Q: The target is cytidine deaminase, with this sequence: MAQVNALCHQTNLPQVEADQIQQLVRSCQAAKKFAYCPYSNFPVGAALLTTDGKIFSGCNVENASFPLGICAERTAIQKAISEGYKEFKAMAVASNKQDDFVAPCGACRQVMREFGKDWAVFLAKPDGSYITHSLQELLPLSFGPEDLKNL

The starting minibinder is: MKIEDLKELKKEIEDLLKSKGYLVEPFSGIFTDKIGYFFIDAYEPDKLAKPSLFVNVVYIKGKELRVHVYPYEKTDKVLEVIDELIEIIKKR

This is the structural model for those sequences.
Amino acid sequence: MAQVNALCHQTNLPQVEADQIQQLVRSCQAAKKFAYCPYSNFPVGAALLTTDGKIFSGCNVENASFPLGICAERTAIQKAISEGYKEFKAMAVASNKQDDFVAPCGACRQVMREFGKDWAVFLAKPDGSYITHSLQELLPLSFGPEDLKNL
Amino acid sequence: MKIEDLKELKKEIEDLLKSKGYLVEPFSGIFTDKIGYFFIDAYEPDKLAKPSLFVNVVYIKGKELRVHVYPYEKTDKVLEVIDELIEIIKKR
């Protein structure tokens, strides 16, 4: 009991229920099927959970002008924002890679950081297995909105 | 460090990464009197779905400089590039 509490205290992760994690994993896997990725042939799906318990999903959308591509995570965030949801707890990400868990790119980590430091991040394989990270692990010492205050 | 130095640092890092054959995502960064910020995802041209490494640089008032380099893979090429990035940063 005390050891578990100390570990949870150090991670500062939002609480996400097991059934919500399963919903997130299923949702990002489903979104992956719609990916537009003719240049990489590497479909990625993402699903986020709002603090209100709503789930939004997205897929990667590539562009021939490489910098104009949008990752699955950003697609999901933009959908949630466009519907008025700005408070998030978790993101799940899935690819077709069977032998490795694929982490978000730096751009996607920074976009997530705009909306909070304390995201739980679930990286899923096609078989439904996943690992958990925090955004703080993925983007340490990060730049955020608070760094622009008092300019 | 001055903001002009940070812009020069960004260009030097980008030039290094391009010289190694990486494609880098264009991001102009944020450069004010007291805050500078940029990040770079570097991609192999044949692996555009996943970068090879990520560089994140934050300068905040009081001359604090934070640099984070994340290798998505630990190949000899990526590790060599990291060593060269360290040398560039040390000159500042």
């Amino acid at each position: 009991m005390a050891q578990v509490n100390a570990l949870c205290h150090q991670t500062n992760l939002p609480q996400v229920e097991a059934d919500q994690i399963q919903q997130l994993v299923r949702s990002c896997q489903a979104a992956k099927k719609f990916a537009y990725c003719p240049y990489s042939n590497f479909p990625v799906g993402a699903a986020l959970l709002t603090t209100d318990g709503k789930i939004f999903s997205g897929c990667n959308v590539e562009n021939a002008s490489f910098p104009l591509g949008i990752c699955a995570e950003r697609t999901a965030i933009q959908k949630a924002i466009s519907e008025g949801y700005k408070e998030f707890k978790a993101m799940a990400v899935a690819s077709n890679k069977q032998d490795d868990f694929v982490a978000p790119c730096g751009a996607c980590r920074q976009v997530m950081r705009e909306f909070g430091k304390d995201w739980a991040v679930f990286l899923a394989k096609p078989d439904g297995s996943y690992i958990t990270h925090s955004l703080q692990e993925l983007l340490p010492l990060s730049f955020g909105p608070e760094d622009l205050k008092n300019l | 460090m001055k903001i002009e130095d940070l812009k020069e640092l960004k260009k030097e890092i980008e030039d290094l990464l391009k010289s190694k054959g990486y494609l880098v995502e264009p991001f102009s960064g944020i450069f004010t009197d007291k805050i500078g910020y940029f990040f770079i995802d570097a991609y192999e041209p044949d692996k555009l779905a996943k970068p090879s490494l990520f560089v994140n640089v934050v300068y905040i008032k009081g001359k604090e400089l934070r640099v984070h380099v994340y290798p998505y893979e630990k190949t000899d090429k990526v590790l060599e590039v990291i060593d060269e990035l360290i040398e560039i940063i040390k000159k500042r």

A: All structures and effects on binding described here are computer predictions, not measurements.

Q: What happens with F54V, K61L and H68M together in the binder?

A: Predicted binding is weaker, so the starting design remains the current lead. There, binder F54 on the second strand rests against target G106 and L139, H68 on the third strand meets target P140, and loop residue K61 has no consistent partner. The variant cannot be placed reliably on the target. Valine may fill too little of the space F54 leaves, but no single replacement can be blamed.

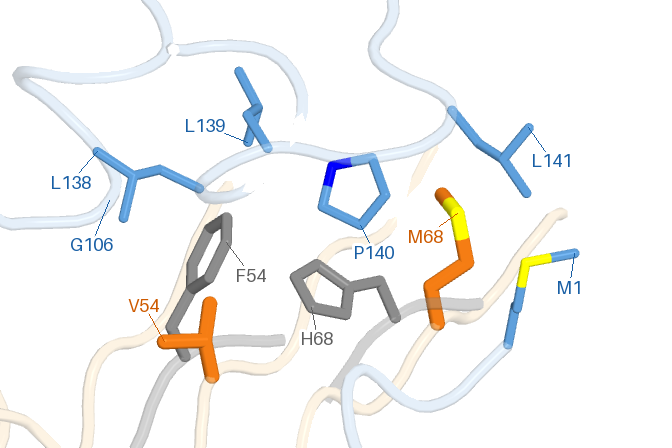
F54V and H68M are shown with target G106, L139 and P140, with old side chains in gray, new ones in orange and target residues in blue. Dashes in these pictures mark polar contacts in a single prediction; the discussion ignores those that don't recur across predictions.

Q: What about R66Y, on the third strand?

A: This variant is predicted to bind more strongly and becomes the current lead. The arginine touches target L141, hydrogen-bonds to its backbone and forms a salt bridge with target D147. Tyrosine gives up those polar links and lies against both P140 and L141, which suggests that this nonpolar patch suits a ring better than a charge.

Other contacts shift too and may contribute. Binder F27, T32 and Y37 now reach target A107, L151 and S142 respectively, while binder P26, I35 and V58 lose target P67, L151 and F143.

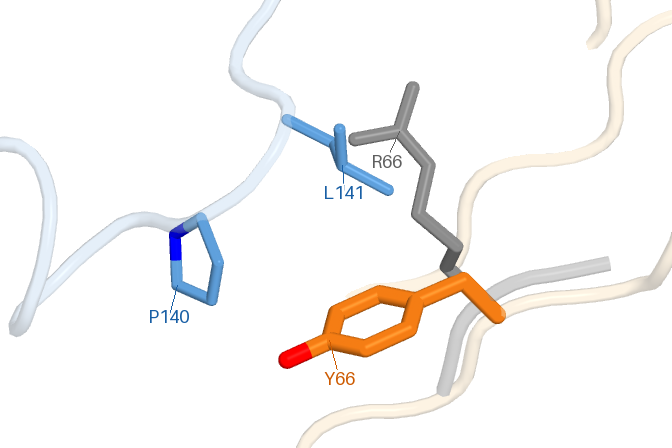
R66Y is shown beside target P140 and L141, with the old binder overlaid on the new pose.

Q: How does the loop replacement E25D fare?

A: Predicted binding is about the same, and the current lead stays. Binder E25 leans on target F66, whereas the shorter aspartate keeps the charge but finds no lasting contact. That touch appears to be worth little.

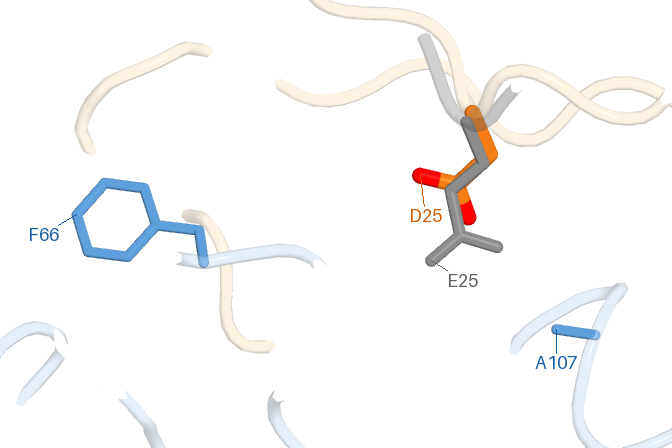
E25D is shown with target F66 and A107.

Q: And D46E, also in a loop?

A: It makes no real difference to predicted binding and is not kept. Neither acid engages the target consistently, so the extra methylene presumably has nothing to act on.

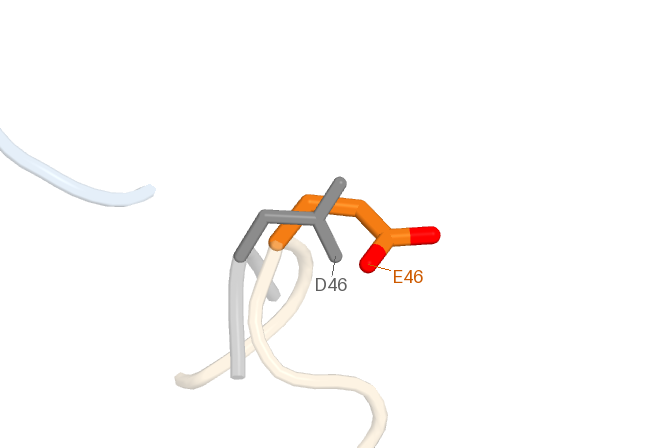
D46E is shown with no target residue close enough to be drawn.

Q: What does Y66F do in the binder?

A: Predicted binding holds level, so tyrosine stays. Phenylalanine covers the same target residues, P140 and L141. The benefit of R66Y therefore seems to come from the ring, with little need for the hydroxyl.

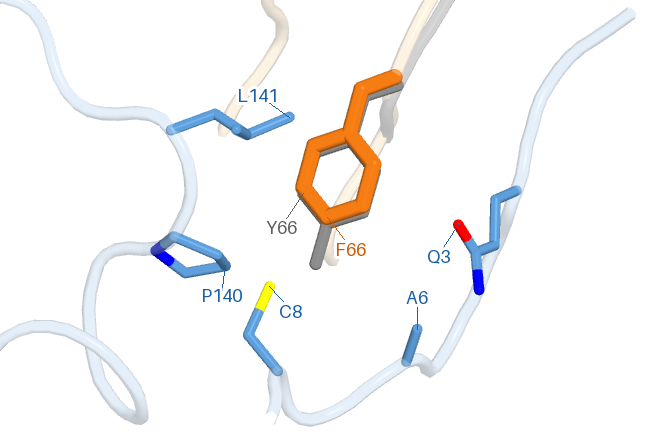
The binder's Y66F is shown with nearby target residues, including P140 and L141.

Q: Suppose D41F, F54Y and V58I are combined?

A: The prediction is much weaker binding, and the current lead is unchanged. In the lead, binder D41 on the first strand sits against target C105 and G106 and hydrogen-bonds to the backbone of G106 and A107. Binder F54 touches target G106, R109 and L139, and V58, on the same strand as F54, touches target L141.

The variant has no dependable docked structure. A phenyl ring cannot make the aspartate's hydrogen bonds, which is a plausible cause, though the added bulk at positions 54 and 58 could also matter.

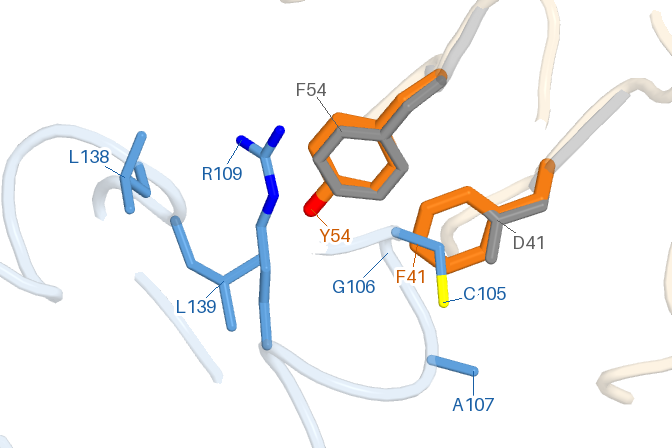
D41F and F54Y are shown near target C105, G106, A107, R109 and L139, with the variant overlaid on the earlier design's pose.

Q: What comes of D41N with L48A and Y72F?

A: Again predicted binding is far weaker, and all three are dropped. In the lead's loops, L48 touches target F66, while Y72 lies along target A103, P104 and C105 and hydrogen-bonds to R109 and the P104 backbone.

How the variant would sit is uncertain. Asparagine removes the charge at position 41, alanine shortens the reach toward F66, and phenylalanine lacks the hydroxyl of Y72. Lost polar interactions are a reasonable suspect, but their separate effects are unresolved.

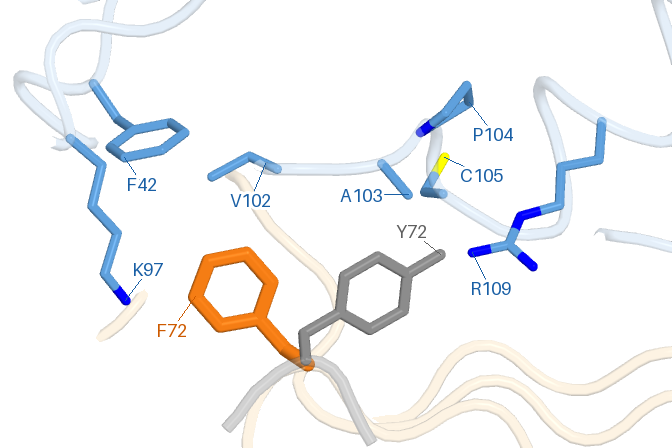
Y72F is shown among target residues including A103, P104, C105 and R109.

Q: How about L23F, E25D and F54M?

A: Predicted binding stays roughly where it is, as does the current lead. Binder loop residues L23 and E25 touch target F66, the leucine only faintly, and neither replacement holds on to it. M54 keeps target G106 and R109 but loses L139. Meanwhile binder Y70 gains target L138, and binder F27 leaves target A107.

Methionine is flexible, nonpolar and close to phenylalanine in volume, so it may be an adequate substitute, at least in this combination.

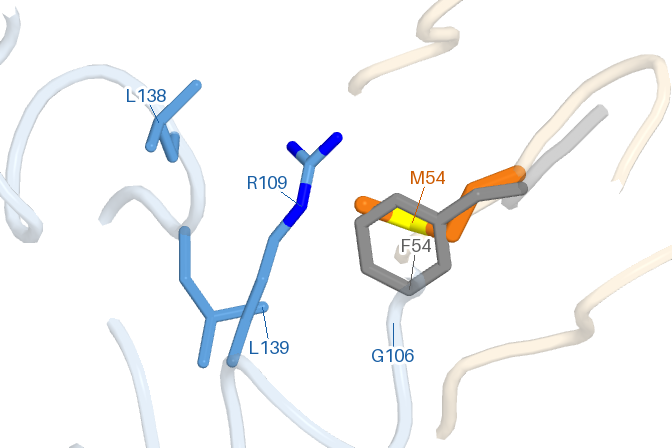
F54M is shown with target G106, R109, L138 and L139.

Q: And L23F alongside D41S and V58P?

A: Much weaker binding is predicted, so the lead stands. No trustworthy arrangement emerges from which to read new contacts. L23 only grazes target F66, and L23F is tolerated in the previous variant, so suspicion falls on the other two. Serine may be unable to reproduce the bonds from D41 to the target's G106 and A107 backbone. Proline, replacing the valine next to target L141, lacks a backbone NH and could disrupt the binder's sheet.

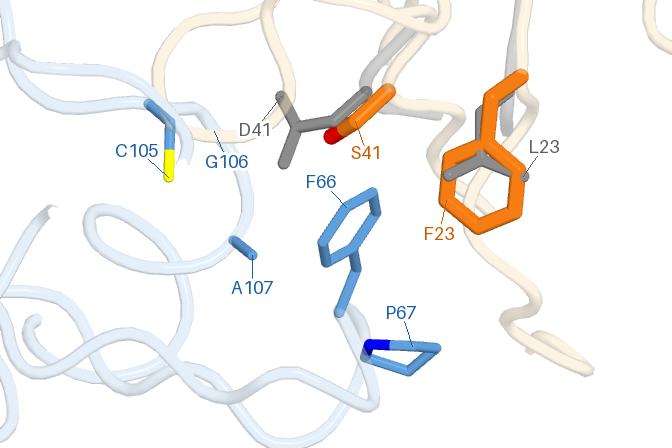
D41S and L23F are shown with target F66, P67, C105, G106 and A107.

Q: What is the effect of L48S alone?

A: There is little change in predicted binding, and it is not carried forward. The leucine's contact with target F66 gives way to a faint one between serine and target S40, while binder K47 takes over at F66. This loop seems able to compensate, which also makes L48A a less likely cause of the earlier drop.

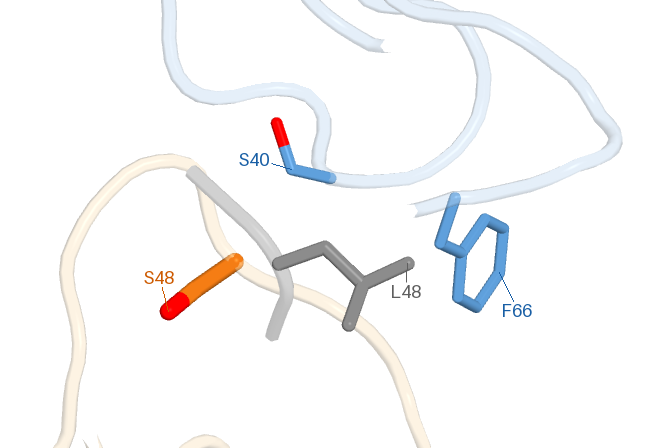
L48S is shown with target S40 and F66.

Q: And K50S, in the same loop?

A: Predicted binding is comparable, so lysine stays. Binder K50 runs past target F42, V44 and V102 and makes a salt bridge with target E73, whereas serine merely brushes V102. The contacts do not explain why so much can be lost at so little cost. Perhaps shedding water from the charged groups offsets what the salt bridge provides.

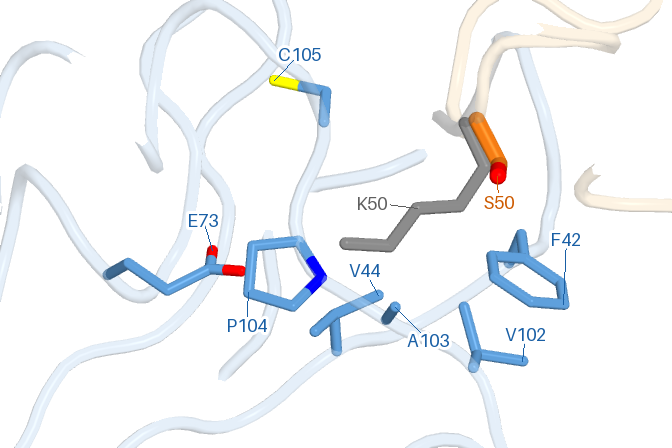
K50S is shown with target residues including F42, V44, E73 and V102.

Q: What does F54W do by itself?

A: It weakens predicted binding and is set aside. F54 fits against target G106, R109 and L139, but with tryptophan the binder has no well-defined placement. The larger double ring may be too bulky so close to the target's backbone at G106.

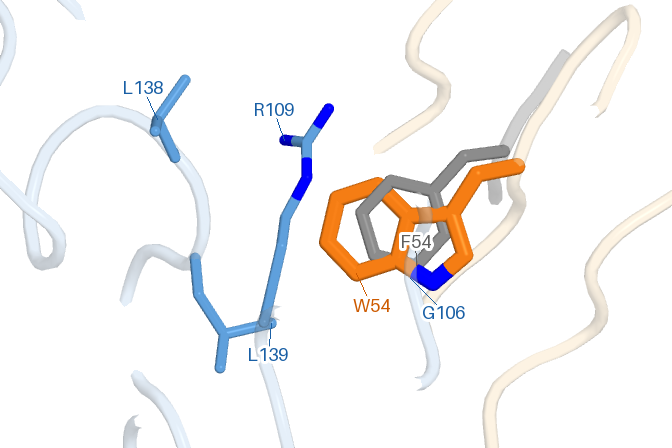
F54W is shown with target G106, R109, L138 and L139.

Q: And F54R?

A: Predicted binding is far weaker, and phenylalanine stays. The binding geometry is again unresolved, but arginine would bring a positive charge next to target R109 and nonpolar L139. Taken together, the variants at position 54 suggest a need for an uncharged, nonpolar side chain about the size of phenylalanine or methionine.

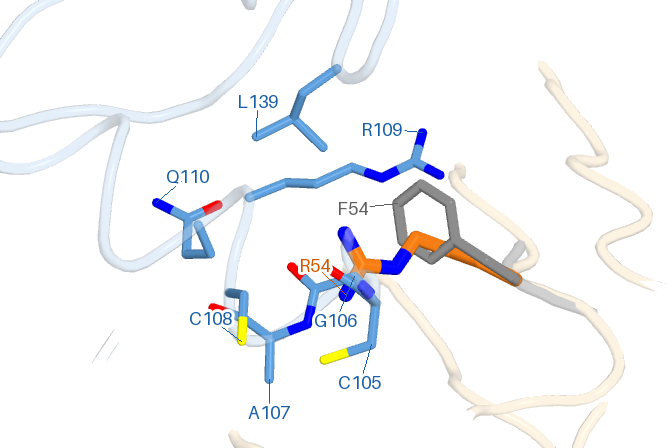
F54R is shown near target G106, R109 and L139, with the variant overlaid on the earlier design's pose.

Q: How does D41E alone turn out?

A: Even with the charge preserved, predicted binding becomes much weaker, so the lead keeps aspartate. No credible complex is obtained. In the lead, D41 bonds to the backbone of target G106 and A107 at the start of a helix, where free NH groups welcome a carboxylate. An extra methylene probably puts that group out of position. A need for both the right length and the charge would fit all the variants that replace D41, although only this one isolates the position.

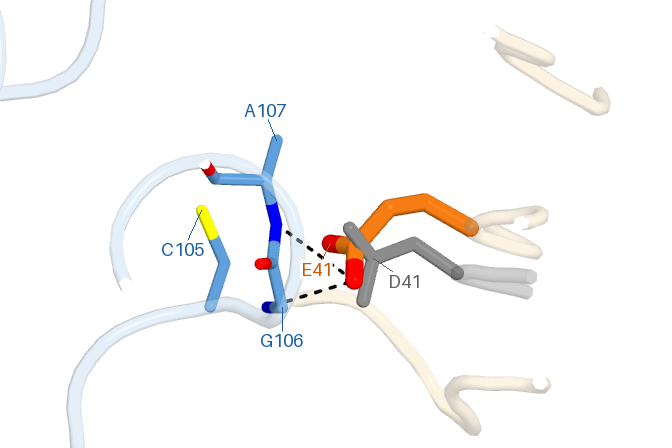
D41E is shown with target C105, G106 and A107.

Q: What about H68F, on the third strand?

A: Predicted binding is stronger, and this variant becomes the current lead, carrying R66Y with it. Histidine touches only target P140, while phenylalanine keeps that contact and adds target L138 and Q3. A larger, less polar ring probably covers the leucine and proline better. Being nonpolar may not be enough, though the earlier H68M is confounded by its companion replacements.

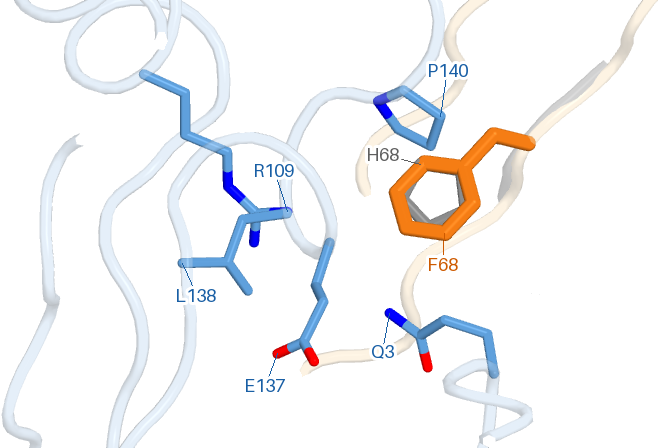
H68F is shown with target residues including Q3, L138 and P140.

Q: What happens with L48R, K50I and L65W?

A: Together they give stronger predicted binding, and all three enter the current lead. Binder R48 touches target F66 as the leucine does, and arginine can lie favorably against an aromatic ring. In the preceding lead, K50 reaches only target F42, whereas I50 meets both F42 and V102, a good match for a branched nonpolar side chain. Binder position 65 stays clear of regular target contact with either residue.

Elsewhere, binder E25, I35 and V58 gain target P67, D147 and F143 respectively, while binder T32, Y37 and V58 lose target L151, S142 and L141. The isoleucine offers a tempting explanation, but none of these replacements is tested alone.

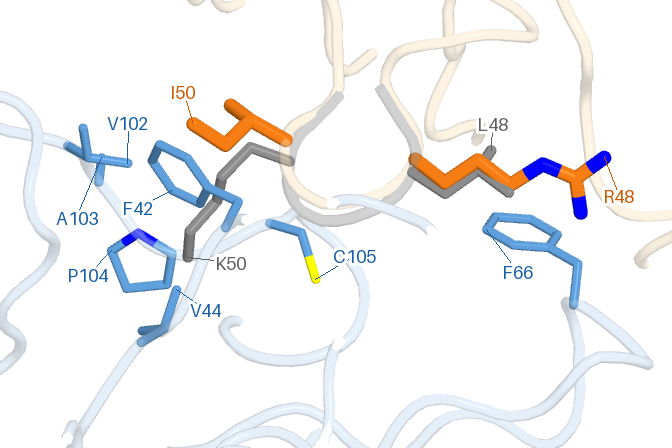
K50I and L48R are shown with target residues including F42, F66 and V102.

Q: Which design is best overall?

A: That last one, which carries L48R, K50I, L65W, R66Y and H68F. It is predicted to bind much more strongly than the starting design, and its interface is modelled with confidence.

Its sequence is: MKIEDLKELKKEIEDLLKSKGYLVEPFSGIFTDKIGYFFIDAYEPDKRAIPSLFVNVVYIKGKEWYVFVYPYEKTDKVLEVIDELIEIIKKR

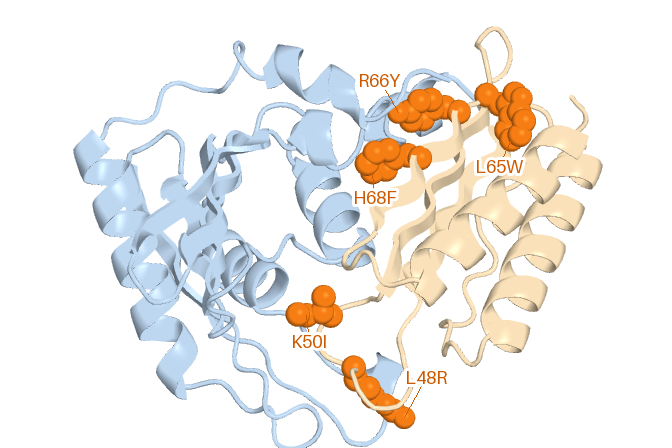
The whole final complex is shown with the target in pale blue, the binder in pale orange and side chains that differ from the start as orange spheres.

Q: What does this target want from a binder?

A: The predictions favor aspartate at binder position 41, bonded to the backbone of target G106 and A107, and a phenylalanine-sized nonpolar residue at 54, against target G106, R109 and L139. They also favor aromatic rings at binder positions 66 and 68, covering target L138, P140 and L141. I50 beside target F42 and V102, and R48 beside target F66, are supported only as a group with W65.

Binder Y72 lies along target A103 to C105 and bonds to R109, Y37 and F39 meet target Q110, and I30, I35 and V58 gather around target F143. These look worth preserving, though none is tested individually. Binder loop positions 25, 46, 48 and 50 appear more forgiving.

The predictions argue against replacing D41, even with glutamate, and against tryptophan or arginine at position 54. Proline in the second strand is a likely risk, and a salt bridge does not appear worth keeping at position 66, where a ring can cover the target's nonpolar surface.